The target was the PpiC domain of the chaperone SurA from Methylococcus capsulatus.

Target sequence: DREYRLGHILIATPREASPDEVKKARERADRVVKELKAGLDFKDASIRYSDDPQALEGGDLGWRKLSEIPSHIAEVVGGMKDGEVSDPIRSPGGYHIVKMLA

Starting minibinder sequence: MSFYEFVKELYNEILPLELEEVKEALKKAKKKAKKVGDDAEAFVARLERHYGYAMAEKDPEKREKRLEHIKLIIKLALKDAKKEYDKEKANQ

Backbone model:
């Protein structure tokens, strides 16, 4: 089975986020994607913006089989090219931004 | 008080602290943030999330790195807030 190496950034929403809080989180996520596409290094973006435990280590999840990736991310990963940065992906915990590292 | 001033004060309070002292500083910041606005409240909530990661970390070296990361998050937010604050002053 193919393995994927992904960079991951979480822009968290509060527990039971209101529609306004979700909208504000999306706006922050969109700005991060814009900065990444403008040249901000993904590891630096993770340290600066990510709310996930892997933030300090640059968001690198290591090698994962598709079955080891959360479904909402897995659905996007299959269509990504190497080096591609995703649009924000919604989950109950917030917005995810992923990069295809390999 | 402005968001910039809030973050500046928080940075100065947290910078010299050990991890065990950060909890009380965040509790005080949370109360103050209610008077500053939604952006301050969201920022404190974000710091509380990272504080939680630090407290869950059992390796002392990794705990210290997480403390330094909390301080870095505040430092970067302060730089961003200062840019916005200076921009607002220039427009007056």
């Amino acid at each position: 089975d193919r393995e994927y190496r992904l960079g991951h950034i979480l822009i968290a929403t509060p527990r039971e986020a209101s529609p306004d809080e979700v909208k504000k989180a999306r706006e922050r996520a969109d700005r991060v994607v814009k900065e990444l596409k403008a040249g901000l290094d993904f590891k630096d973006a993770s340290i600066r913006y990510s709310d996930d435990p892997q933030a300090l280590e640059g968001g690198d999840l290591g090698w994962r089989k598709l079955s080891e990736i959360p479904s909402h991310i897995a659905e996007v990963v299959g269509g990504m090219k190497d080096g591609e940065v995703s649009d924000p992906i919604r989950s109950p915990g917030g917005y995810h931004i992923v990069k295809m590292l390999a | 008080m402005s968001f910039y001033e809030f973050v500046k004060e928080l940075y100065n309070e947290i910078l010299p602290l050990e991890l065990e002292e950060v909890k009380e500083a965040l509790k005080k910041a949370k109360k103050k943030a209610k008077k500053v606005g939604d952006d301050a409240e969201a920022f404190v909530a974000r710091l509380e999330r990272h504080y939680g990661y630090a407290m869950a970390e059992k390796d002392p070296e990794k705990r210290e790195k997480r403390l330094e990361h909390i301080k870095l998050i505040i430092k970067l937010a302060l730089k961003d807030a200062k840019k916005e604050y200076d921009k607002e002053k220039a427009n007056q």

All structures and binding outcomes described here were computed, and none was measured experimentally.

The first step introduced Glu68→Lys in the binder's fourth helix, where the glutamate had no stable contact with the target. The variant was predicted to preserve affinity, and the starting design remained the parent. Lys68 likewise found no partner. Elsewhere, binder Asp39 gained a salt bridge to target Lys24, while binder Asp80 lost its salt bridge, and Arg46 its backbone hydrogen bond, to target Arg48. These changes may have offset each other.

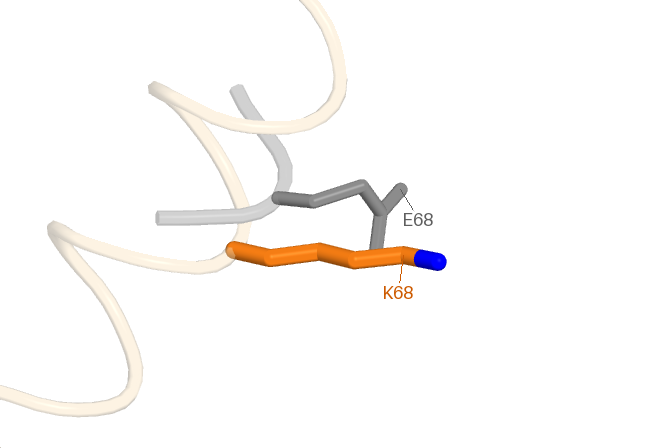
Glu68→Lys, with no target residue near enough to draw; in the close-ups, old side chains are gray, new ones orange and target residues blue. Here and below, any dashes link polar atoms that lie close in one sampled model; only those that persist from model to model count as bonds in the text.

The next step combined Arg66→Asp with Glu68→Lys. Arg66, also in the fourth helix, had donated a hydrogen bond to the backbone of target Pro53. With both mutations in place, the target was predicted to be engaged better, and this design became the parent. Neither new residue made a lasting contact, but in the third helix Asp38 now lay against target Lys24, Ala42 met target Arg28, and Asp39 formed a salt bridge with target Arg31. Binder Arg46 lost its salt bridge to target Asp51, and binder His50 its packing there. Since Lys68 alone had been neutral, Asp66 or the combination probably acted indirectly, by adjusting how the binder sat.

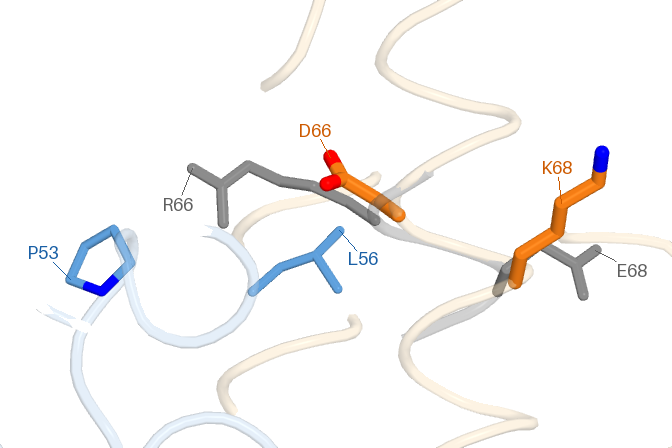
Arg66→Asp and Glu68→Lys, with target Pro53 and Leu56.

Asp80→Pro replaced a fourth-helix residue that formed a salt bridge with target Arg48. Adding it to the binder was expected to weaken binding, and the parent was kept. The proline only grazed Arg48, and binder Arg46 lost its packing against target Asp51. The missing charge pair was a likely cause, although proline, which lacks a backbone amide hydrogen, may also have disturbed the helix.

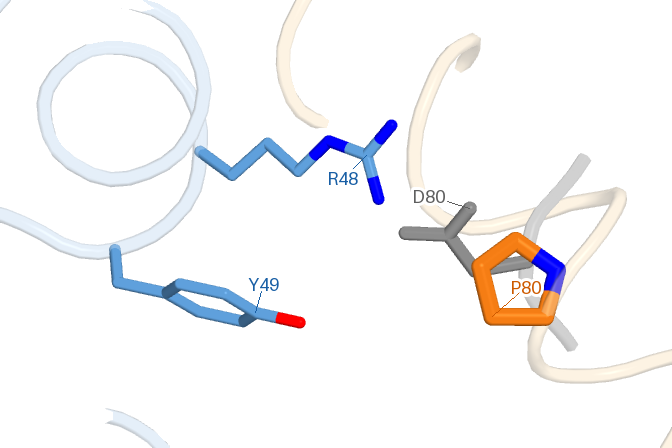
Asp80→Pro, with target Arg48 and Tyr49.

In the third helix, Asp38→Gln altered a residue that rested against target Lys24 and formed a salt bridge with it. When the mutation was introduced, the modelled complex was much weaker, and it was not retained. Gln38 instead made a hydrogen bond to target Asp20. A neutral amide apparently could not replace the attraction between a carboxylate and the lysine.

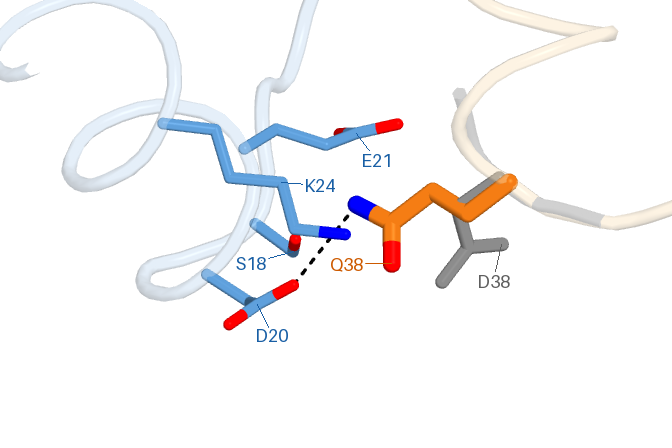
Asp38→Gln, with the old binder superimposed on the new pose, and target Ser18, Asp20, Glu21 and Lys24.

Asp80→Arg reversed the charge of the binder residue paired with target Arg48. This variant was predicted to lower affinity sharply and was set aside. Arg80 reached a new salt bridge with target Glu35, but its positive charge lay close to Arg48. Binder His69 and Leu72 lost their hold on target Ile47, and binder Arg46 its hydrogen bond to the backbone of target Tyr49. Repulsion plausibly unsettled the neighbouring interface, which agreed with the proline result in favoring an acid here.

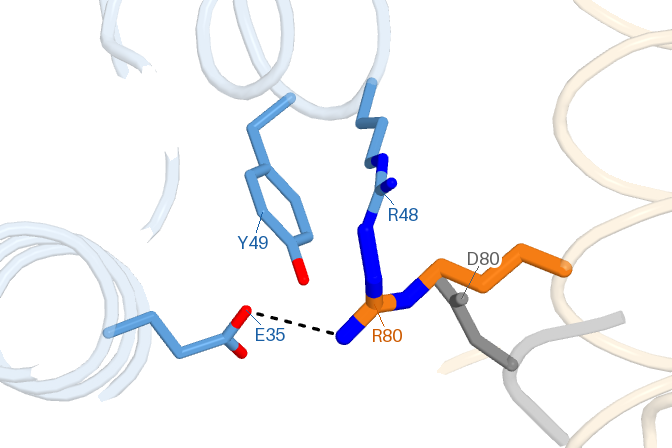
Asp80→Arg, with target Glu35, Arg48 and Tyr49.

Arg49→Asn shortened a third-helix side chain that lay against target Ala12 and Asp51. With it in place, predicted engagement of the target was far poorer than for the parent, which was kept. Asn49 made a hydrogen bond to the backbone of Asp51, but the arginine's packing was gone, as was that of binder Arg46 on the same aspartate. The acidic target loop seemed to prefer a long, positively charged neighbour at this position.

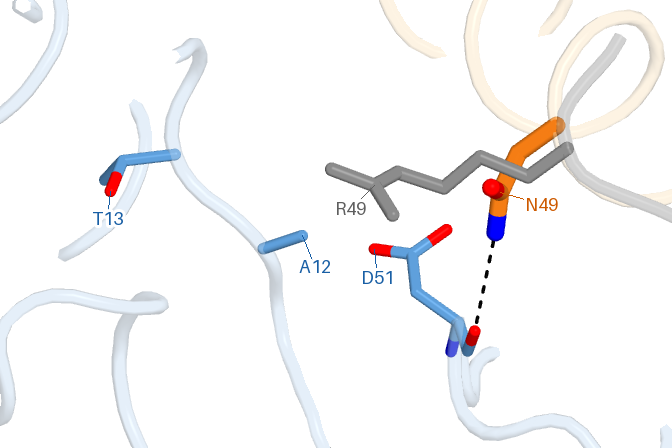
Arg49→Asn, with target Ala12, Thr13 and Asp51.

Lys65→Met and Asp80→Asn were then made together in the fourth helix. Lys65 had lain along target Leu56 and formed a salt bridge with target Glu57, while Asp80 paired with target Arg48. Adding the two mutations was expected to make binding much weaker, and neither was carried forward. The binder could no longer be placed reliably on the target. Each mutation roughly conserved size while removing a charge, which pointed to the salt bridges, but their separate effects could not be resolved.

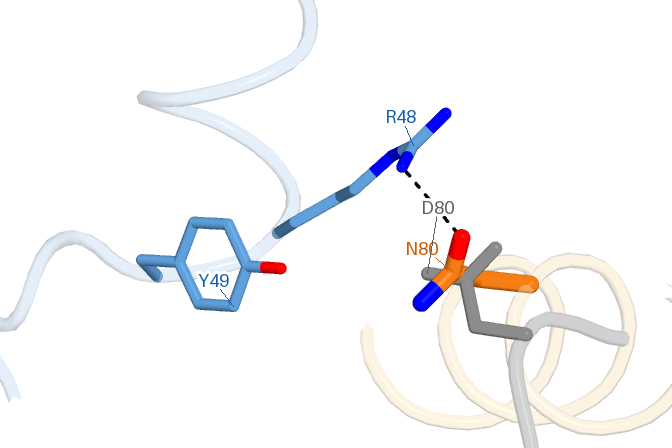
Asp80→Asn, with target Arg48 and Tyr49.

Another step paired Arg46→Ser with Lys65→Phe. Arg46, in the third helix, had contacted target Arg48, Tyr49 and Asp51, with hydrogen bonds to the backbone of the first two; Lys65 engaged target Leu56 and Glu57. When both were introduced, the computed complex was far weaker, so the parent stood. No dependable binding mode emerged. Serine would cover little of the target and phenylalanine could not pair with a glutamate, so either mutation might have been responsible.

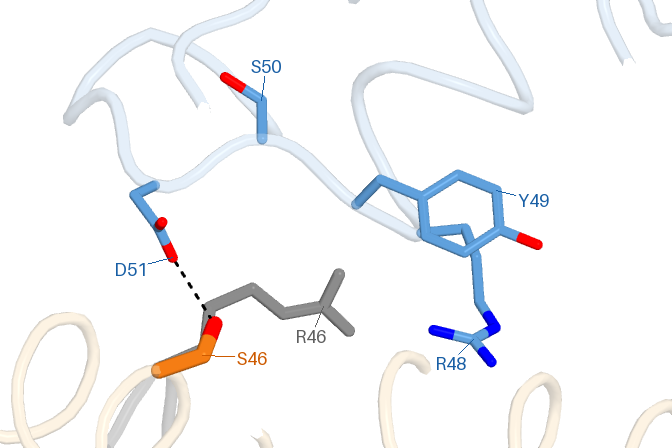
Arg46→Ser, with target Arg48, Tyr49, Ser50 and Asp51.

Arg46→Leu, made alone, put a hydrophobic side chain in place of the arginine that bonded to the backbone of target Arg48 and Tyr49. The variant was predicted to enhance affinity and became the parent. Leu46 nestled against target Tyr49 and Asp51 without those hydrogen bonds, and binder Arg49 lost contact with target Ala12. The bonds were thus dispensable in the model. Leucine probably covered the tyrosine at less cost than a flexible, charged side chain that had to shed water.

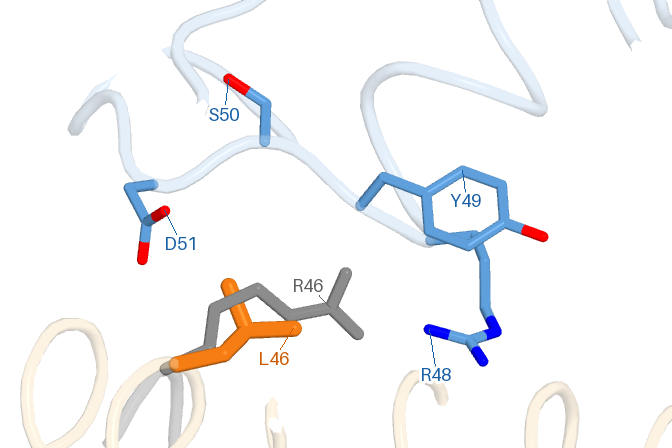
Arg46→Leu, with target Arg48, Tyr49, Ser50 and Asp51.

Leu46→Ile exchanged the residue resting on target Tyr49 and Asp51 for its isomer. With isoleucine in place, the target was predicted to be engaged far less well, and leucine was retained. The position of the binder became uncertain, leaving no contacts to interpret. Isoleucine branches next to the backbone, which may have spoiled the fit or strained the helix; hydrophobicity alone was evidently insufficient.

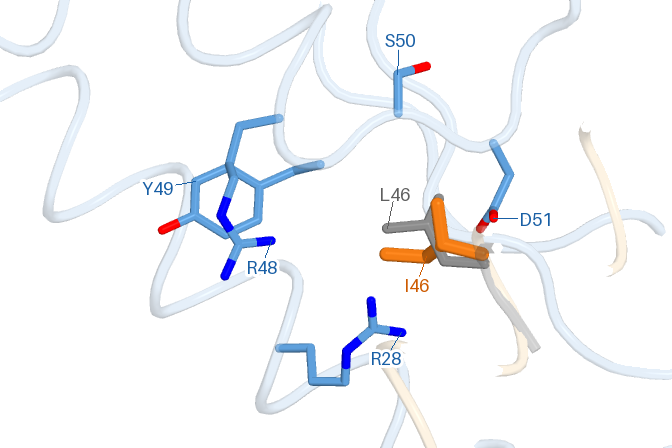
Leu46→Ile, with target Arg28, Arg48, Tyr49, Ser50 and Asp51.

Leu46→Phe placed an aromatic ring at the same site beside target Tyr49 and Asp51. Adding it was expected to weaken binding greatly, and the parent was unchanged. Phe46 touched more of the target, from Arg48 through Asp51, but binder Asp38 and Ala42 lost their packing against target Lys24 and Arg28, and binder Asp39 its salt bridge to target Arg31. The rigid ring may have levered this end of the third helix away, enlarging a local contact at the expense of more distant ones.

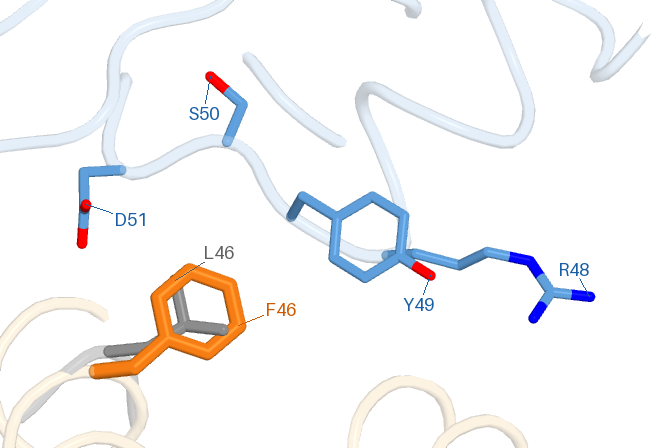
Leu46→Phe, with target Arg48, Tyr49, Ser50 and Asp51.

His69→Val changed a fourth-helix residue that made a hydrogen bond to the backbone of target Ile47 and sat against target Ala55 and Leu56. When it was introduced, the modelled complex was much weaker, and the mutation was dropped. The binder adopted no trustworthy pose. Valine is shorter and has no side-chain hydrogen-bond donor, so it probably failed to supply either the polar anchor or the packing of the imidazole.

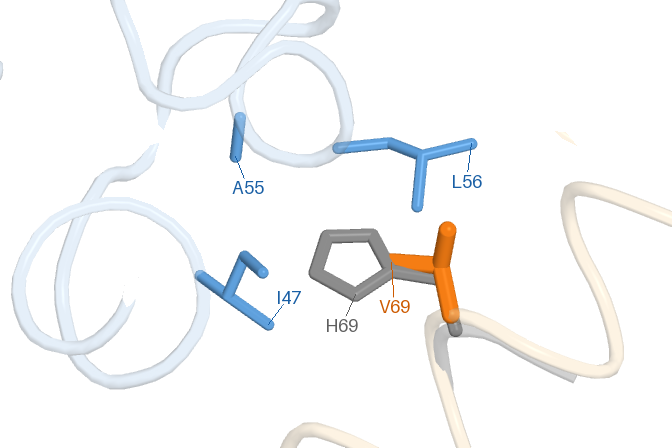
His69→Val, with target Ile47, Ala55 and Leu56.

One helical turn further along, Ile73→Glu altered a binder residue in only marginal contact with target Ile47 and Arg48. The variant was predicted to lower affinity severely and was not kept. Its placement on the target was unreliable, a result that the isoleucine's slight contacts did not explain. The charge may have been poorly accommodated beside Ile47, despite the nearby arginine, or the isoleucine may have supported the binder's own fold.

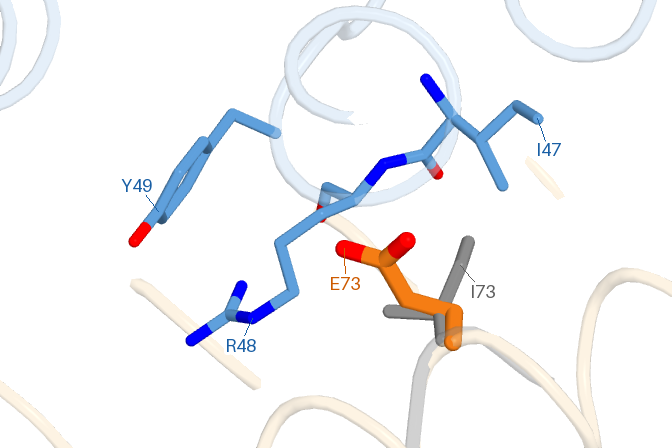
Ile73→Glu, with the variant superimposed on the earlier design's pose, and target Ile47, Arg48 and Tyr49.

Asp66→Arg restored the starting residue at a position where the aspartate had no persistent target contact. With the arginine in place, predicted engagement was better than for the parent, and this design succeeded it. Arg66 again donated a hydrogen bond to the backbone of target Pro53, a plausible source of the gain. The opposite mutation had been favorable earlier, when position 46 still held arginine, so the preference at position 66 may have depended on the rest of the binder.

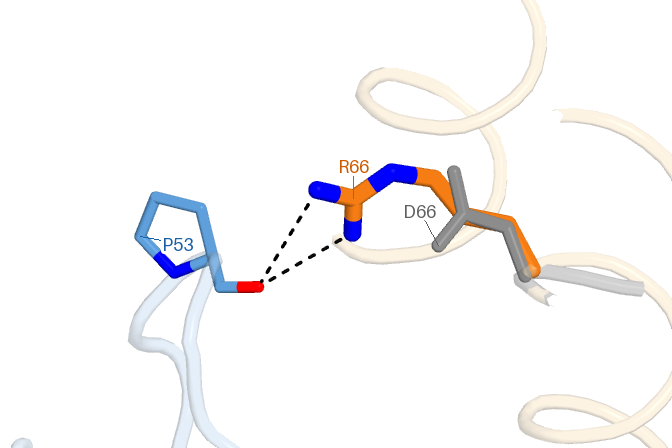
Asp66→Arg, with target Pro53.

Tyr53→His and Lys65→Tyr were introduced in a single step. Binder Tyr53, in the third helix, had made a hydrogen bond to the backbone of target Asp51 and lain across target Asp52 and Pro53; Lys65 contacted target Leu56 and Glu57. Adding the pair was expected to make binding far weaker, and both were discarded. The model could not settle on a convincing complex. Histidine might have fallen short of the tyrosine's reach, and Tyr65 could not keep the salt bridge, but the step did not separate these explanations.

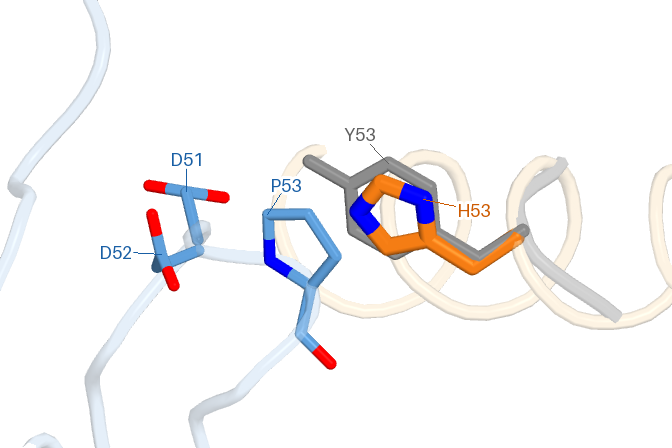
Tyr53→His, with the variant superimposed on the earlier design's pose, and target Asp51, Asp52 and Pro53.

Arg66→Tyr replaced the binder's hydrogen-bond donor to the backbone of target Pro53. When it was introduced, the computed complex was about as tight as before, and the parent was retained. Tyr66 only brushed Pro53. The hydrogen bond therefore appeared inessential, and the advantage of arginine over aspartate may have owed something to removing a negative charge near the target's acidic loop.

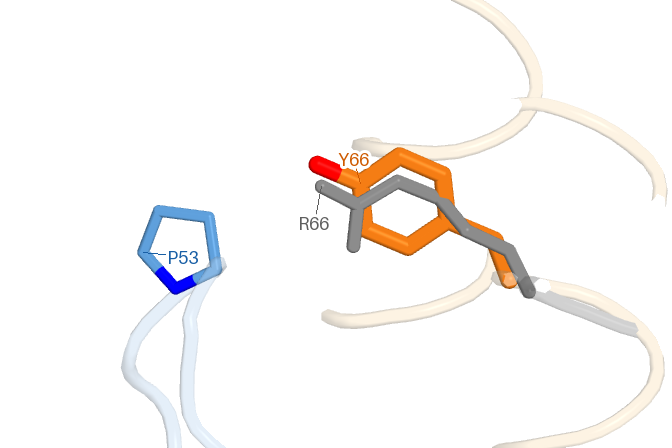
Arg66→Tyr, with target Pro53.

Leu76→Asn made a fourth-helix residue lying against target Arg48 polar. The variant was predicted to leave affinity essentially unchanged and did not displace the parent. Asn76 kept the contact with Arg48, suggesting that this site did not depend on hydrophobicity and could accept a polar side chain of similar size.

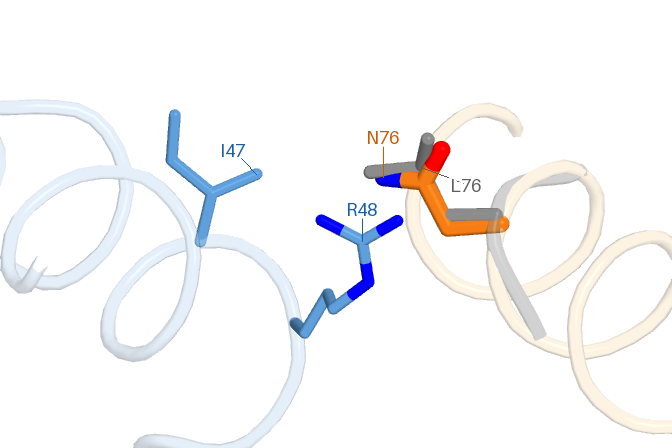
Leu76→Asn, with target Ile47 and Arg48.

Leu46→Ile was then combined with Arg66→Leu, changing the binder's contact with target Tyr49 and Asp51 and its hydrogen bond to target Pro53. With both in place, the target was predicted to be engaged far worse, and neither was adopted. No well-defined pose was found. Ile46 had produced the same result alone, so it probably sufficed here, and little could be concluded about Leu66.

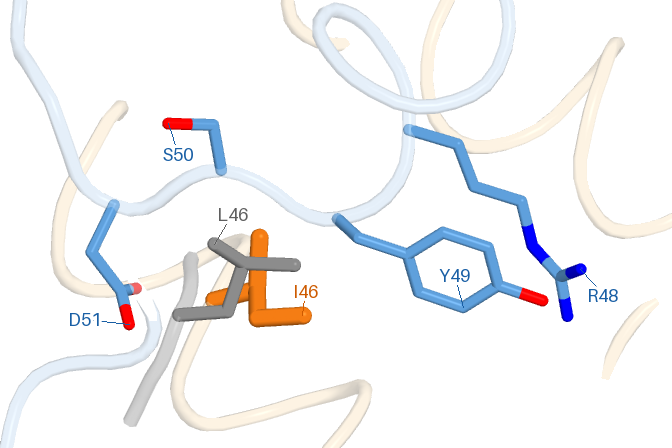
Leu46→Ile, with target Arg48, Tyr49, Ser50 and Asp51.

The best design overall was the one obtained with Asp66→Arg. It differed from the start only by Arg46→Leu and Glu68→Lys, had a confidently modelled interface, and was predicted to bind far better.

Final minibinder sequence: MSFYEFVKELYNEILPLELEEVKEALKKAKKKAKKVGDDAEAFVALLERHYGYAMAEKDPEKREKRLKHIKLIIKLALKDAKKEYDKEKANQ

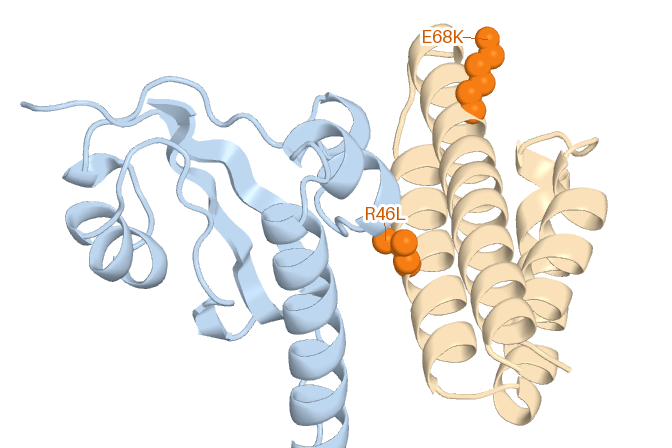
The whole final complex, with the target in pale blue, the binder in pale orange and the side chains that differ from the start as orange spheres.

Taken together, the predictions favored a binder whose third and fourth helices covered target residues Ile47 to Glu57 and matched the surrounding charges. On the third helix, leucine was preferred at position 46, against target Tyr49 and Asp51, and arginine at position 49, which formed a salt bridge with Asp51 in the final model. On the fourth, histidine was favored at position 69, where it bonded to the backbone of target Ile47 and met Ala55 and Leu56. Acidic residues were preferred at binder positions 38 and 80, opposite target Lys24 and Arg48, and isoleucine at position 73 was worth keeping despite its slight contact.

The evidence was less direct for binder Tyr53, on the target's Asp51 to Pro53 loop, and Lys65, paired with target Glu57. Every variant lacking either was predicted to bind much more weakly, but each carried a second mutation. Binder Asp39, Ala42, His50 and Leu72 also contacted the target and were never varied. Position 66 accepted arginine or tyrosine, position 76 accepted leucine or asparagine, and position 68 made no direct contribution that the contacts revealed.

The predictions disfavored isoleucine or phenylalanine at binder position 46, proline or a positive charge at 80, an acid at 73, valine at 69, and neutral amides at 38 and 49. A new hydrogen bond, salt bridge or larger contact was no guarantee of better predicted binding when it came at the cost of existing interactions.